# Designing a minibinder against a Bacillus cereus group carrier domain-containing protein

The target was a carrier domain-containing protein from the Bacillus cereus group, possibly a single domain of it.

Target sequence: MKQNILAVMERLLTKQDFQNLCENYDALKEVKVFKLGIDSIRVMKLVLEVTKEFNITIDFTTLDLKNFETIQKIEAYIEGSNNK

Starting binder: SEKERELAEEEAEQERLLDAFNSDDKVIQIRAKKEFLKKILEEAPEDVEDVLELLGLPPGMSKEALMEYIEDEFEERIEKAEELNN

The predicted pose of the binder on its target:
Amino acid sequence: MKQNILAVMERLLTKQDFQNLCENYDALKEVKVFKLGIDSIRVMKLVLEVTKEFNITIDFTTLDLKNFETIQKIEAYIEGSNNK
Amino acid sequence: SEKERELAEEEAEQERLLDAFNSDDKVIQIRAKKEFLKKILEEAPEDVEDVLELLGLPPGMSKEALMEYIEDEFEERIEKAEELNN
């Protein structure tokens, strides 16, 4: 889980923001992703990269984007999607 | 400071977007998602392939074809949502 999340975030964050995430993962996974360096446009890229990395099927018109607000919520969403 | 104010404004914009996306009114929700995708295509045209993938569409559509699809598909979903509200 964590390593796959880090692979996604590495593709989205600057080197500095990614290094900070790696060093402080447990604290930063509860922080809103826009404070980690994900702006509003990159939220869509975040959704895409997560679905690709974890092989999840989504319907954007029904997707609850609060599931992508923090890394912790993303992890919970992935767990819920894989328990079928 | 000016940097703190700018961050606060971006945070507020993100919260408004998320609230619209999760509105109890499906018309508001679907319209917000439509406008968000249109904004991406206008401001970040290099992301056309990402939008195609997000919508489950085949790669290689032109930006113009994609924009037309978004208008038509989301308008149909808005109409369905309006029927359910009645």

All structures were computed, and each change in binding reflects a model's assessment of the interface rather than a measurement.

## Helix 1 and the surface around target Phe34

The first candidate was Glu11Asp + Glu15Gln. Binder Glu11 had touched target Phe34 and paired with Lys35, while binder Glu15 had paired with target Lys32. The replacements were predicted to be neutral, so the starting design remained the parent. Both salt bridges disappeared, suggesting that they contributed little.

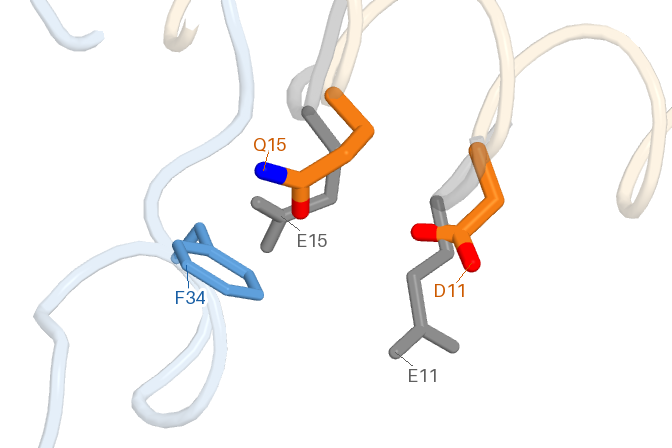
Glu11Asp + Glu15Gln near target Phe34, with the parent laid onto the new pose (old side chains gray, new orange, target residues blue). Dashes in these pictures mark polar contacts in a single prediction; the description keeps to bonds found in a majority of the models.

Next came Glu10Gly + Gln14Phe + Lys33Arg + Phe74Tyr. Gln14 had contacted target Phe34 and Ser40, Lys33 had hydrogen-bonded to the target backbone at Phe60 and Thr61, and the other two had made only glancing contacts. The calculation favored this set, which became the parent. Phe14 additionally reached target Val33 and Val43, Arg33 bonded to the backbone of target Phe60 and Leu63, and Tyr74 met Phe60. Better hydrophobic burial and arginine's multiple hydrogen-bond donors may both have helped.

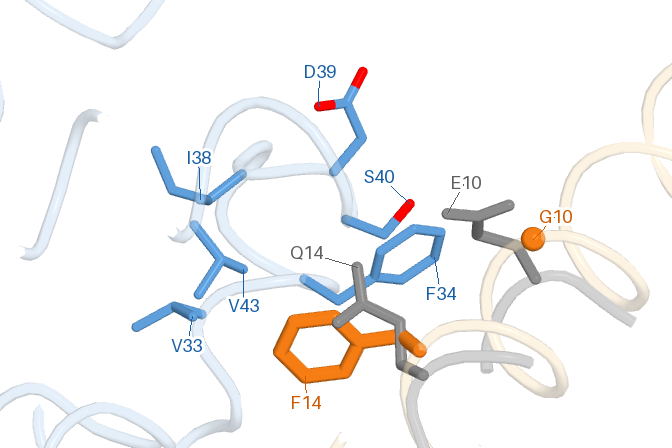
Gln14Phe + Glu10Gly beside target Val33, Phe34, Ser40 and Val43.

Phe14Gln + Leu37Ile + Leu54Val changed that new ring and two leucines touching target Phe60, with Leu54 also against target Met44 and Leu48. It was predicted to diminish binding and was dropped. Gln14 retained only target Phe34, and Val54 lost Met44, so reduced nonpolar coverage was a likely cause.

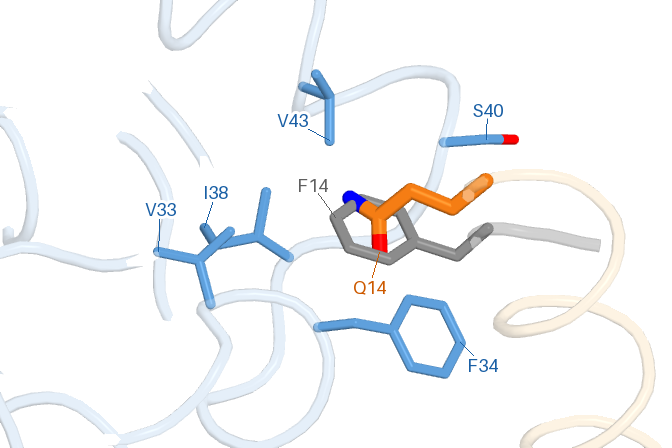
Phe14Gln with target Val33, Phe34 and Val43.

## The face around target Met44 and Phe60

In Ala44Phe + Leu54Ile, binder Ala44 had only grazed target Ile41, whereas Leu54 had lain against target Met44, Leu48 and Phe60. This pair was predicted to boost binding and was carried forward. Phe44 extended from its loop to target Ile41 and Lys45, and Ile54 exchanged target Met44 for Ile58. Either the larger loop residue or the reshaped helix 3 contact could have been responsible.

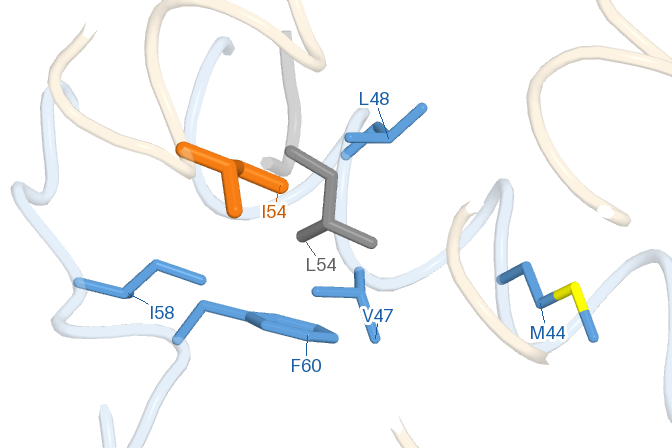
Leu54Ile among target Met44, Leu48, Ile58 and Phe60.

Leu7Trp + Arg33Met replaced a leucine touching target Phe34 and the helix 2 arginine bonded to the target backbone. The calculation strongly disfavored it, and the parent stayed. Trp7 lay against target Lys35, and Met33 touched only target Thr61. Methionine's side chain cannot donate hydrogen bonds, which probably mattered, although its effect was not isolated.

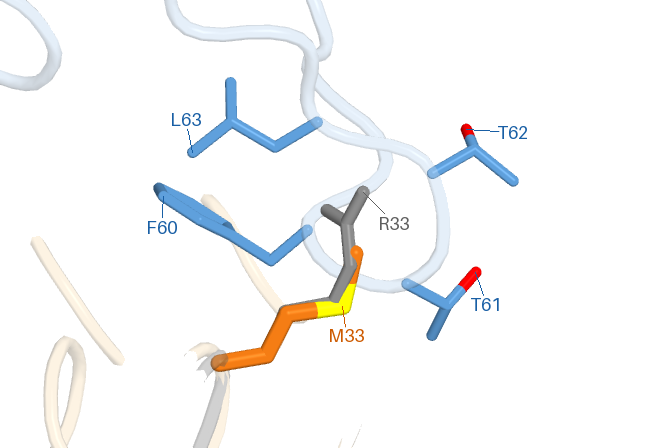
Arg33Met beside target Phe60 through Leu63.

Asp19Glu + Phe36Val + Gly56Arg followed. Only Phe36 had made steady contacts, with target Met44, Phe60 and Leu65. Predicted to be beneficial, this candidate became the parent. Val36 kept target Met44, Glu19 made no lasting contact, and loop residue Arg56 formed a salt bridge with target Asp59. Binder Phe21 also gained target Leu63, so the benefit may have come from the charge pair, repacking around the smaller valine, or both.

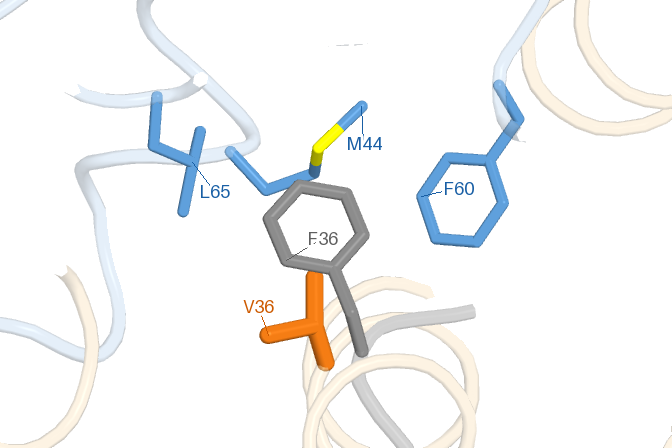
Phe36Val with target Met44, Phe60 and Leu65.

Asn22Ile + Arg33Ser + Leu37Trp altered the arginine along with Asn22, which had touched target Asp64, and Leu37, which had touched target Phe60. It was predicted to impair binding severely and was discarded. The model could not place the binder reliably, leaving no contacts to interpret. Serine may have been too short to reach the backbone, or tryptophan too bulky.

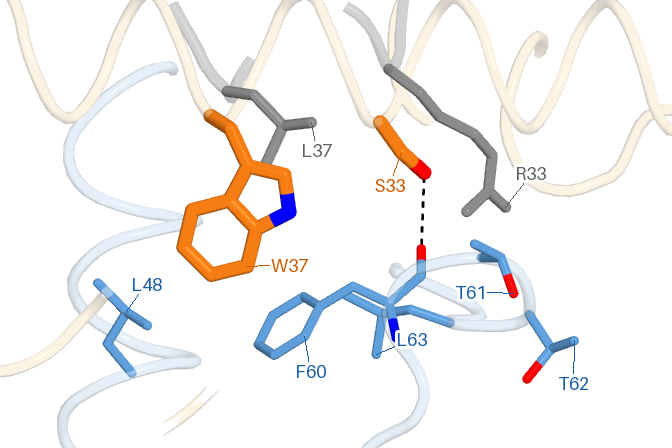
Arg33Ser + Leu37Trp with target Leu48 and Phe60 through Leu63.

## Target Asp39, Lys45 and their surroundings

The next candidate was Phe14Glu + Asn22Glu + Arg33Phe + Phe44Asn. Phe14 had covered target Val33, Phe34, Asp39 and Val43, and Phe44 target Arg42 and Lys45, while Asn22 and Arg33 had the same partners as before. The set was predicted to be highly deleterious and was not kept. The binder shifted: Glu14 hydrogen-bonded to target Ser40 but sat near negatively charged Asp39, Phe33 made nonpolar contacts without backbone bonds, and Asn44 hardly reached the target. Repulsion and lost anchoring plausibly outweighed a new salt bridge from Glu22 to target Lys32.

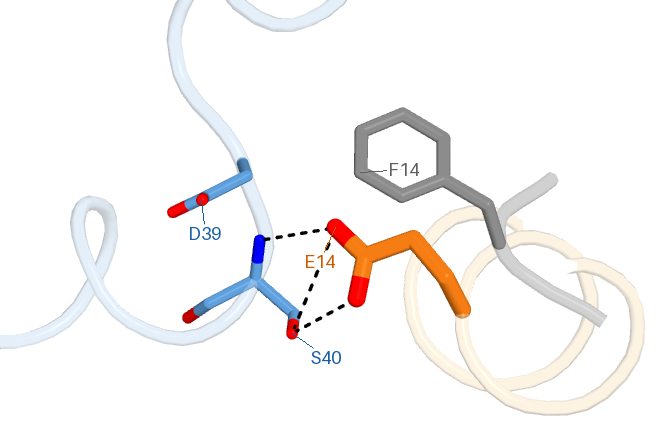
Phe14Glu near target Asp39 and Ser40, with the parent laid onto the new pose.

In Leu7Gln + Leu17Trp + Leu37Phe + Asp47Tyr, Leu7 had brushed target Phe34, Leu17 had touched target Ser40 and Leu65, Leu37 had met target Phe60, and Asp47 had paired with target Lys45. The combination was predicted to diminish binding sharply, leaving the parent in place. Tyr47 traded the salt bridge for a hydrogen bond to target Glu49, and Trp17 lost Leu65. Neighboring contacts also vanished, suggesting that the added rings disturbed the fit.

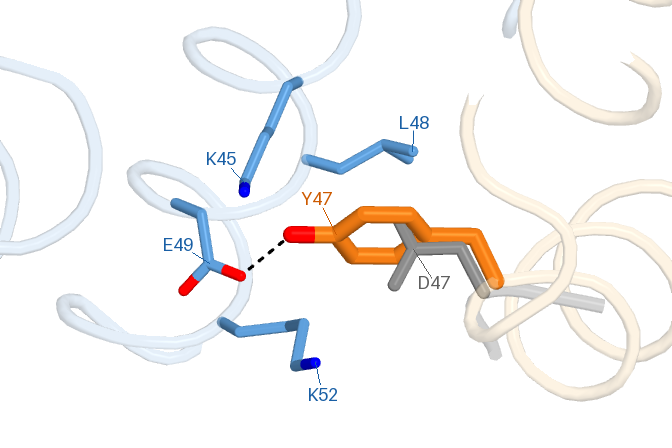
Asp47Tyr among target Lys45, Leu48, Glu49 and Lys52.

## The target segment from Ile58 to Leu65

Asn22Glu + Arg33Phe + Leu37Val again changed the binder residues facing target Asp64, Leu63 and Phe60. It was heavily disfavored by the calculation and set aside. No dependable binding arrangement emerged, so contacts could not explain the result, though losing Arg33 was a recurring suspect.

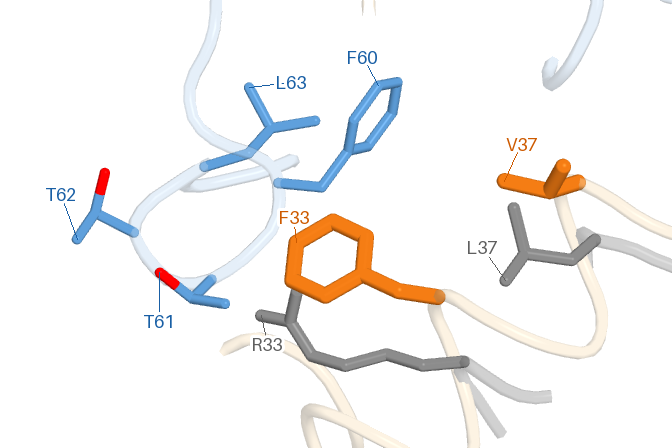
Arg33Phe + Leu37Val beside target Phe60 through Leu63.

Glu13Asn + Asn22Leu + Asp50Trp + Ile54Tyr spanned helices 1 and 3. Glu13 had skimmed target Ser40, Asn22 had touched target Asp64, and Asp50 had paired with target Lys52. Ile54 had nestled among target Leu48, Ile58 and Phe60, sharing a backbone hydrogen bond with the last. This candidate was predicted to impair binding greatly and was dropped. Its placement was uncertain, so crowding by the two aromatics was only a possible explanation.

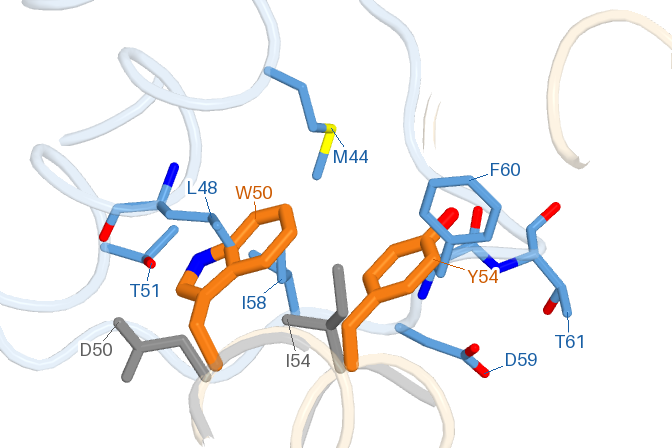
Ile54Tyr + Asp50Trp laid onto the parent's pose, near target Leu48, Ile58 and Phe60.

Phe21Tyr + Leu37Phe enlarged two residues touching target Phe60, of which Phe21 had also contacted target Leu63 and Leu65. The pair was predicted to be strongly deleterious, and the parent stood. Tyr21 hydrogen-bonded to the backbone of target Phe60, but Phe37 lost steady contact and binder Arg33 lost its bond to target Leu63. The extra bulk apparently disrupted a close-fitting cluster.

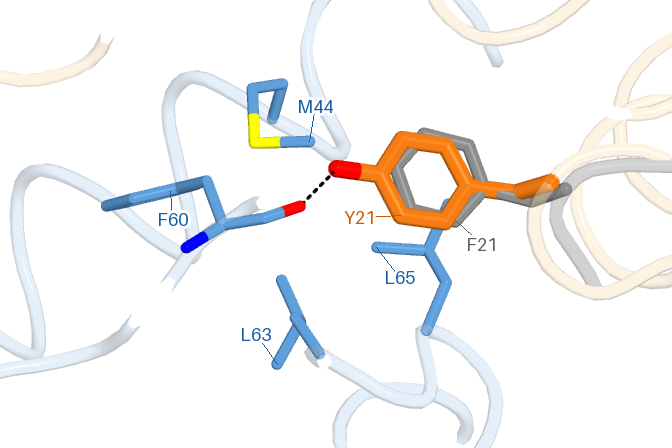
Phe21Tyr among target Met44, Phe60, Leu63 and Leu65.

## Across the interface from target Ile41 to Lys66

In Leu18Met + Glu43Phe + Phe44Tyr, Leu18 had touched target Leu65 and Glu69, Glu43 target Ile41, and Phe44 target Arg42 and Lys45. These replacements were predicted to improve binding and joined the parent. Met18 added target Lys66, Phe43 lay against Ile41, and Tyr44 kept Lys45. Methionine's reach and a nonpolar partner for the isoleucine were both plausible contributors.

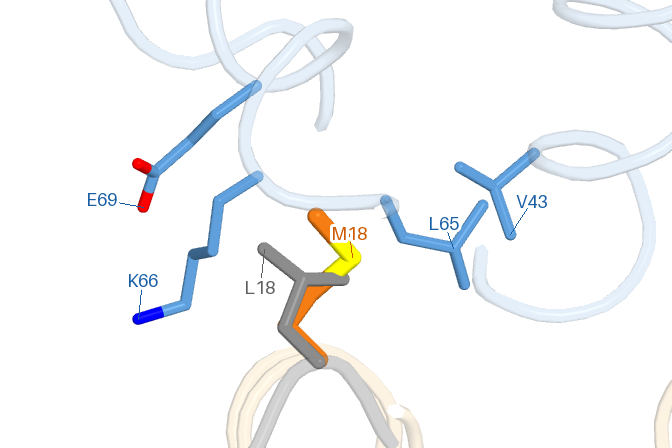
Leu18Met with target Val43, Leu65, Lys66 and Glu69.

Arg33Trp + Val36Leu + Ile40Tyr remodeled helix 2. Besides the arginine's backbone bonds, Val36 had by now contacted target Met44 and Phe60, and Ile40 target Met44, Lys45 and Leu48. The calculation disfavored it by a wide margin, so it was discarded. The binder moved, Trp33 made neither backbone bond, and Tyr40 lost Met44 and Leu48. Missing hydrogen bonds and added bulk may have acted together.

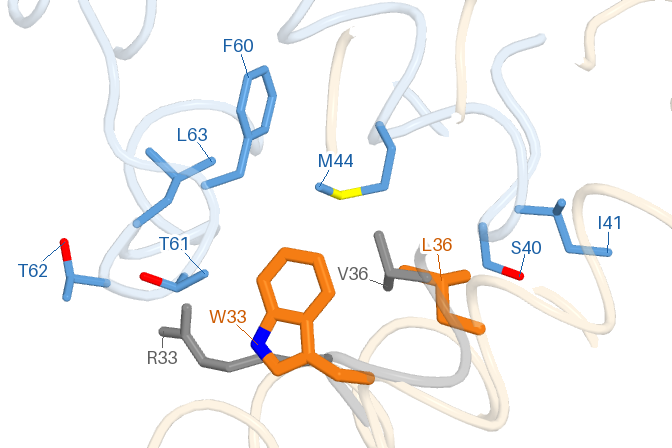
Arg33Trp + Val36Leu near target Ile41, Met44, Phe60 and Leu63.

Phe14Gln + Glu19Asp + Tyr44Asn replaced the ring over target Val33, Phe34 and Val43, a glutamate now paired with target Lys66, and the ring against target Lys45. It was predicted to diminish binding greatly and was not adopted. Asp19 preserved the salt bridge, but Asn44 nearly lost contact. Gln14 bonded to the target backbone at Ile38 and Asp39 while leaving both valines, suggesting that polar bonds did not compensate for lost packing.

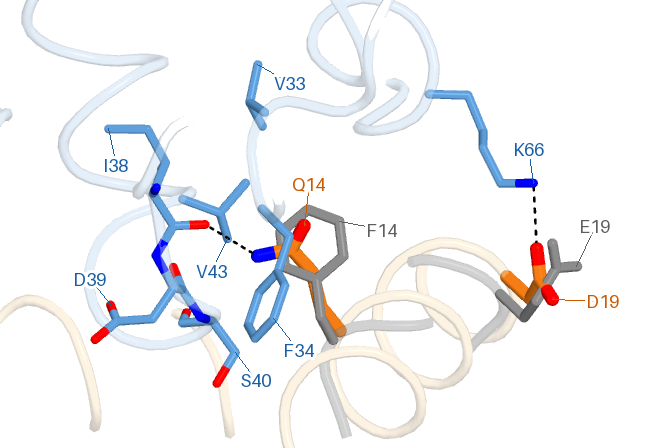
Phe14Gln + Glu19Asp with target Phe34, Ile38, Asp39 and Lys66.

In Phe21Val + Phe43Tyr + Val51Ile, Phe21 had spanned target Phe60, Leu63 and Leu65, Phe43 had touched target Ile41, and Val51 had grazed target Leu48. The parent stayed, as this set was predicted to be highly deleterious. Tyr43 and Ile51 kept similar contacts, but Val21 reached only Leu65, making the missing ring the likeliest cause.

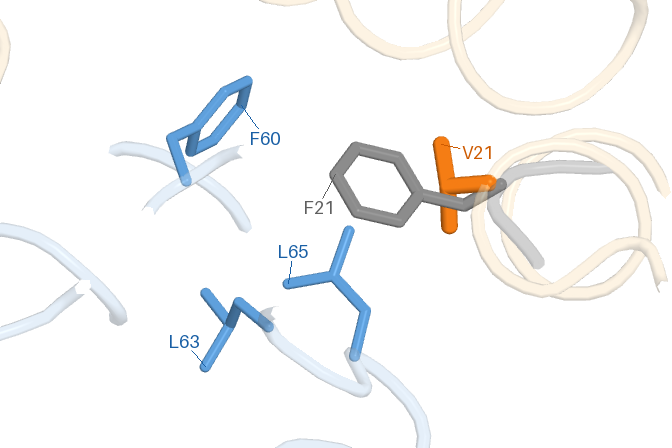
Phe21Val beside target Phe60, Leu63 and Leu65.

## The whole interface

The best design was the parent formed by Leu18Met + Glu43Phe + Phe44Tyr. It also retained Glu10Gly, Gln14Phe, Asp19Glu, Lys33Arg, Phe36Val, Leu54Ile, Gly56Arg and Phe74Tyr, and was predicted to bind far better than the start.

Final binder: SEKERELAEGEAEFERLMEAFNSDDKVIQIRARKEVLKKILEFYPEDVEDVLEILRLPPGMSKEALMEYIEDEYEERIEKAEELNN

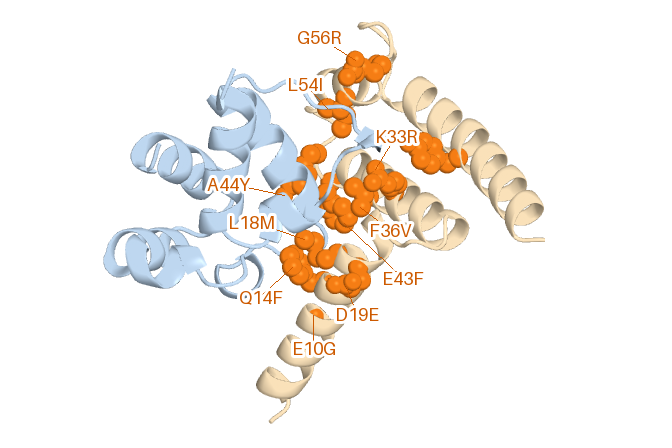
The final complex, with the target pale blue, the binder pale orange and side chains differing from the start as orange spheres.

Because replacements came in groups, preferences at single positions remain inferences. The predictions favored hydrophobic coverage of target Phe60 and its neighbors by binder Phe21 and the aliphatic Val36, Leu37, Ile40 and Ile54. They also favored Arg33 bonding to the target backbone there: every candidate that removed it was strongly disfavored. A second patch, target Val33, Phe34 and Val43, suited phenylalanine at binder position 14.

Around these patches, the favored design placed aromatics at binder positions 43 and 44 against target Ile41 and Lys45, and a flexible Met18 against target Leu65 and Lys66. Binder Asp47, Asp50 and Arg56 complemented target Lys45, Lys52 and Asp59, whereas the salt bridges from binder positions 11 and 15 appeared dispensable in the starting design. The predictions argued against combinations that put polar residues at binder position 14, shrank or hydroxylated Phe21, or placed aromatics at positions 37, 40 or 54.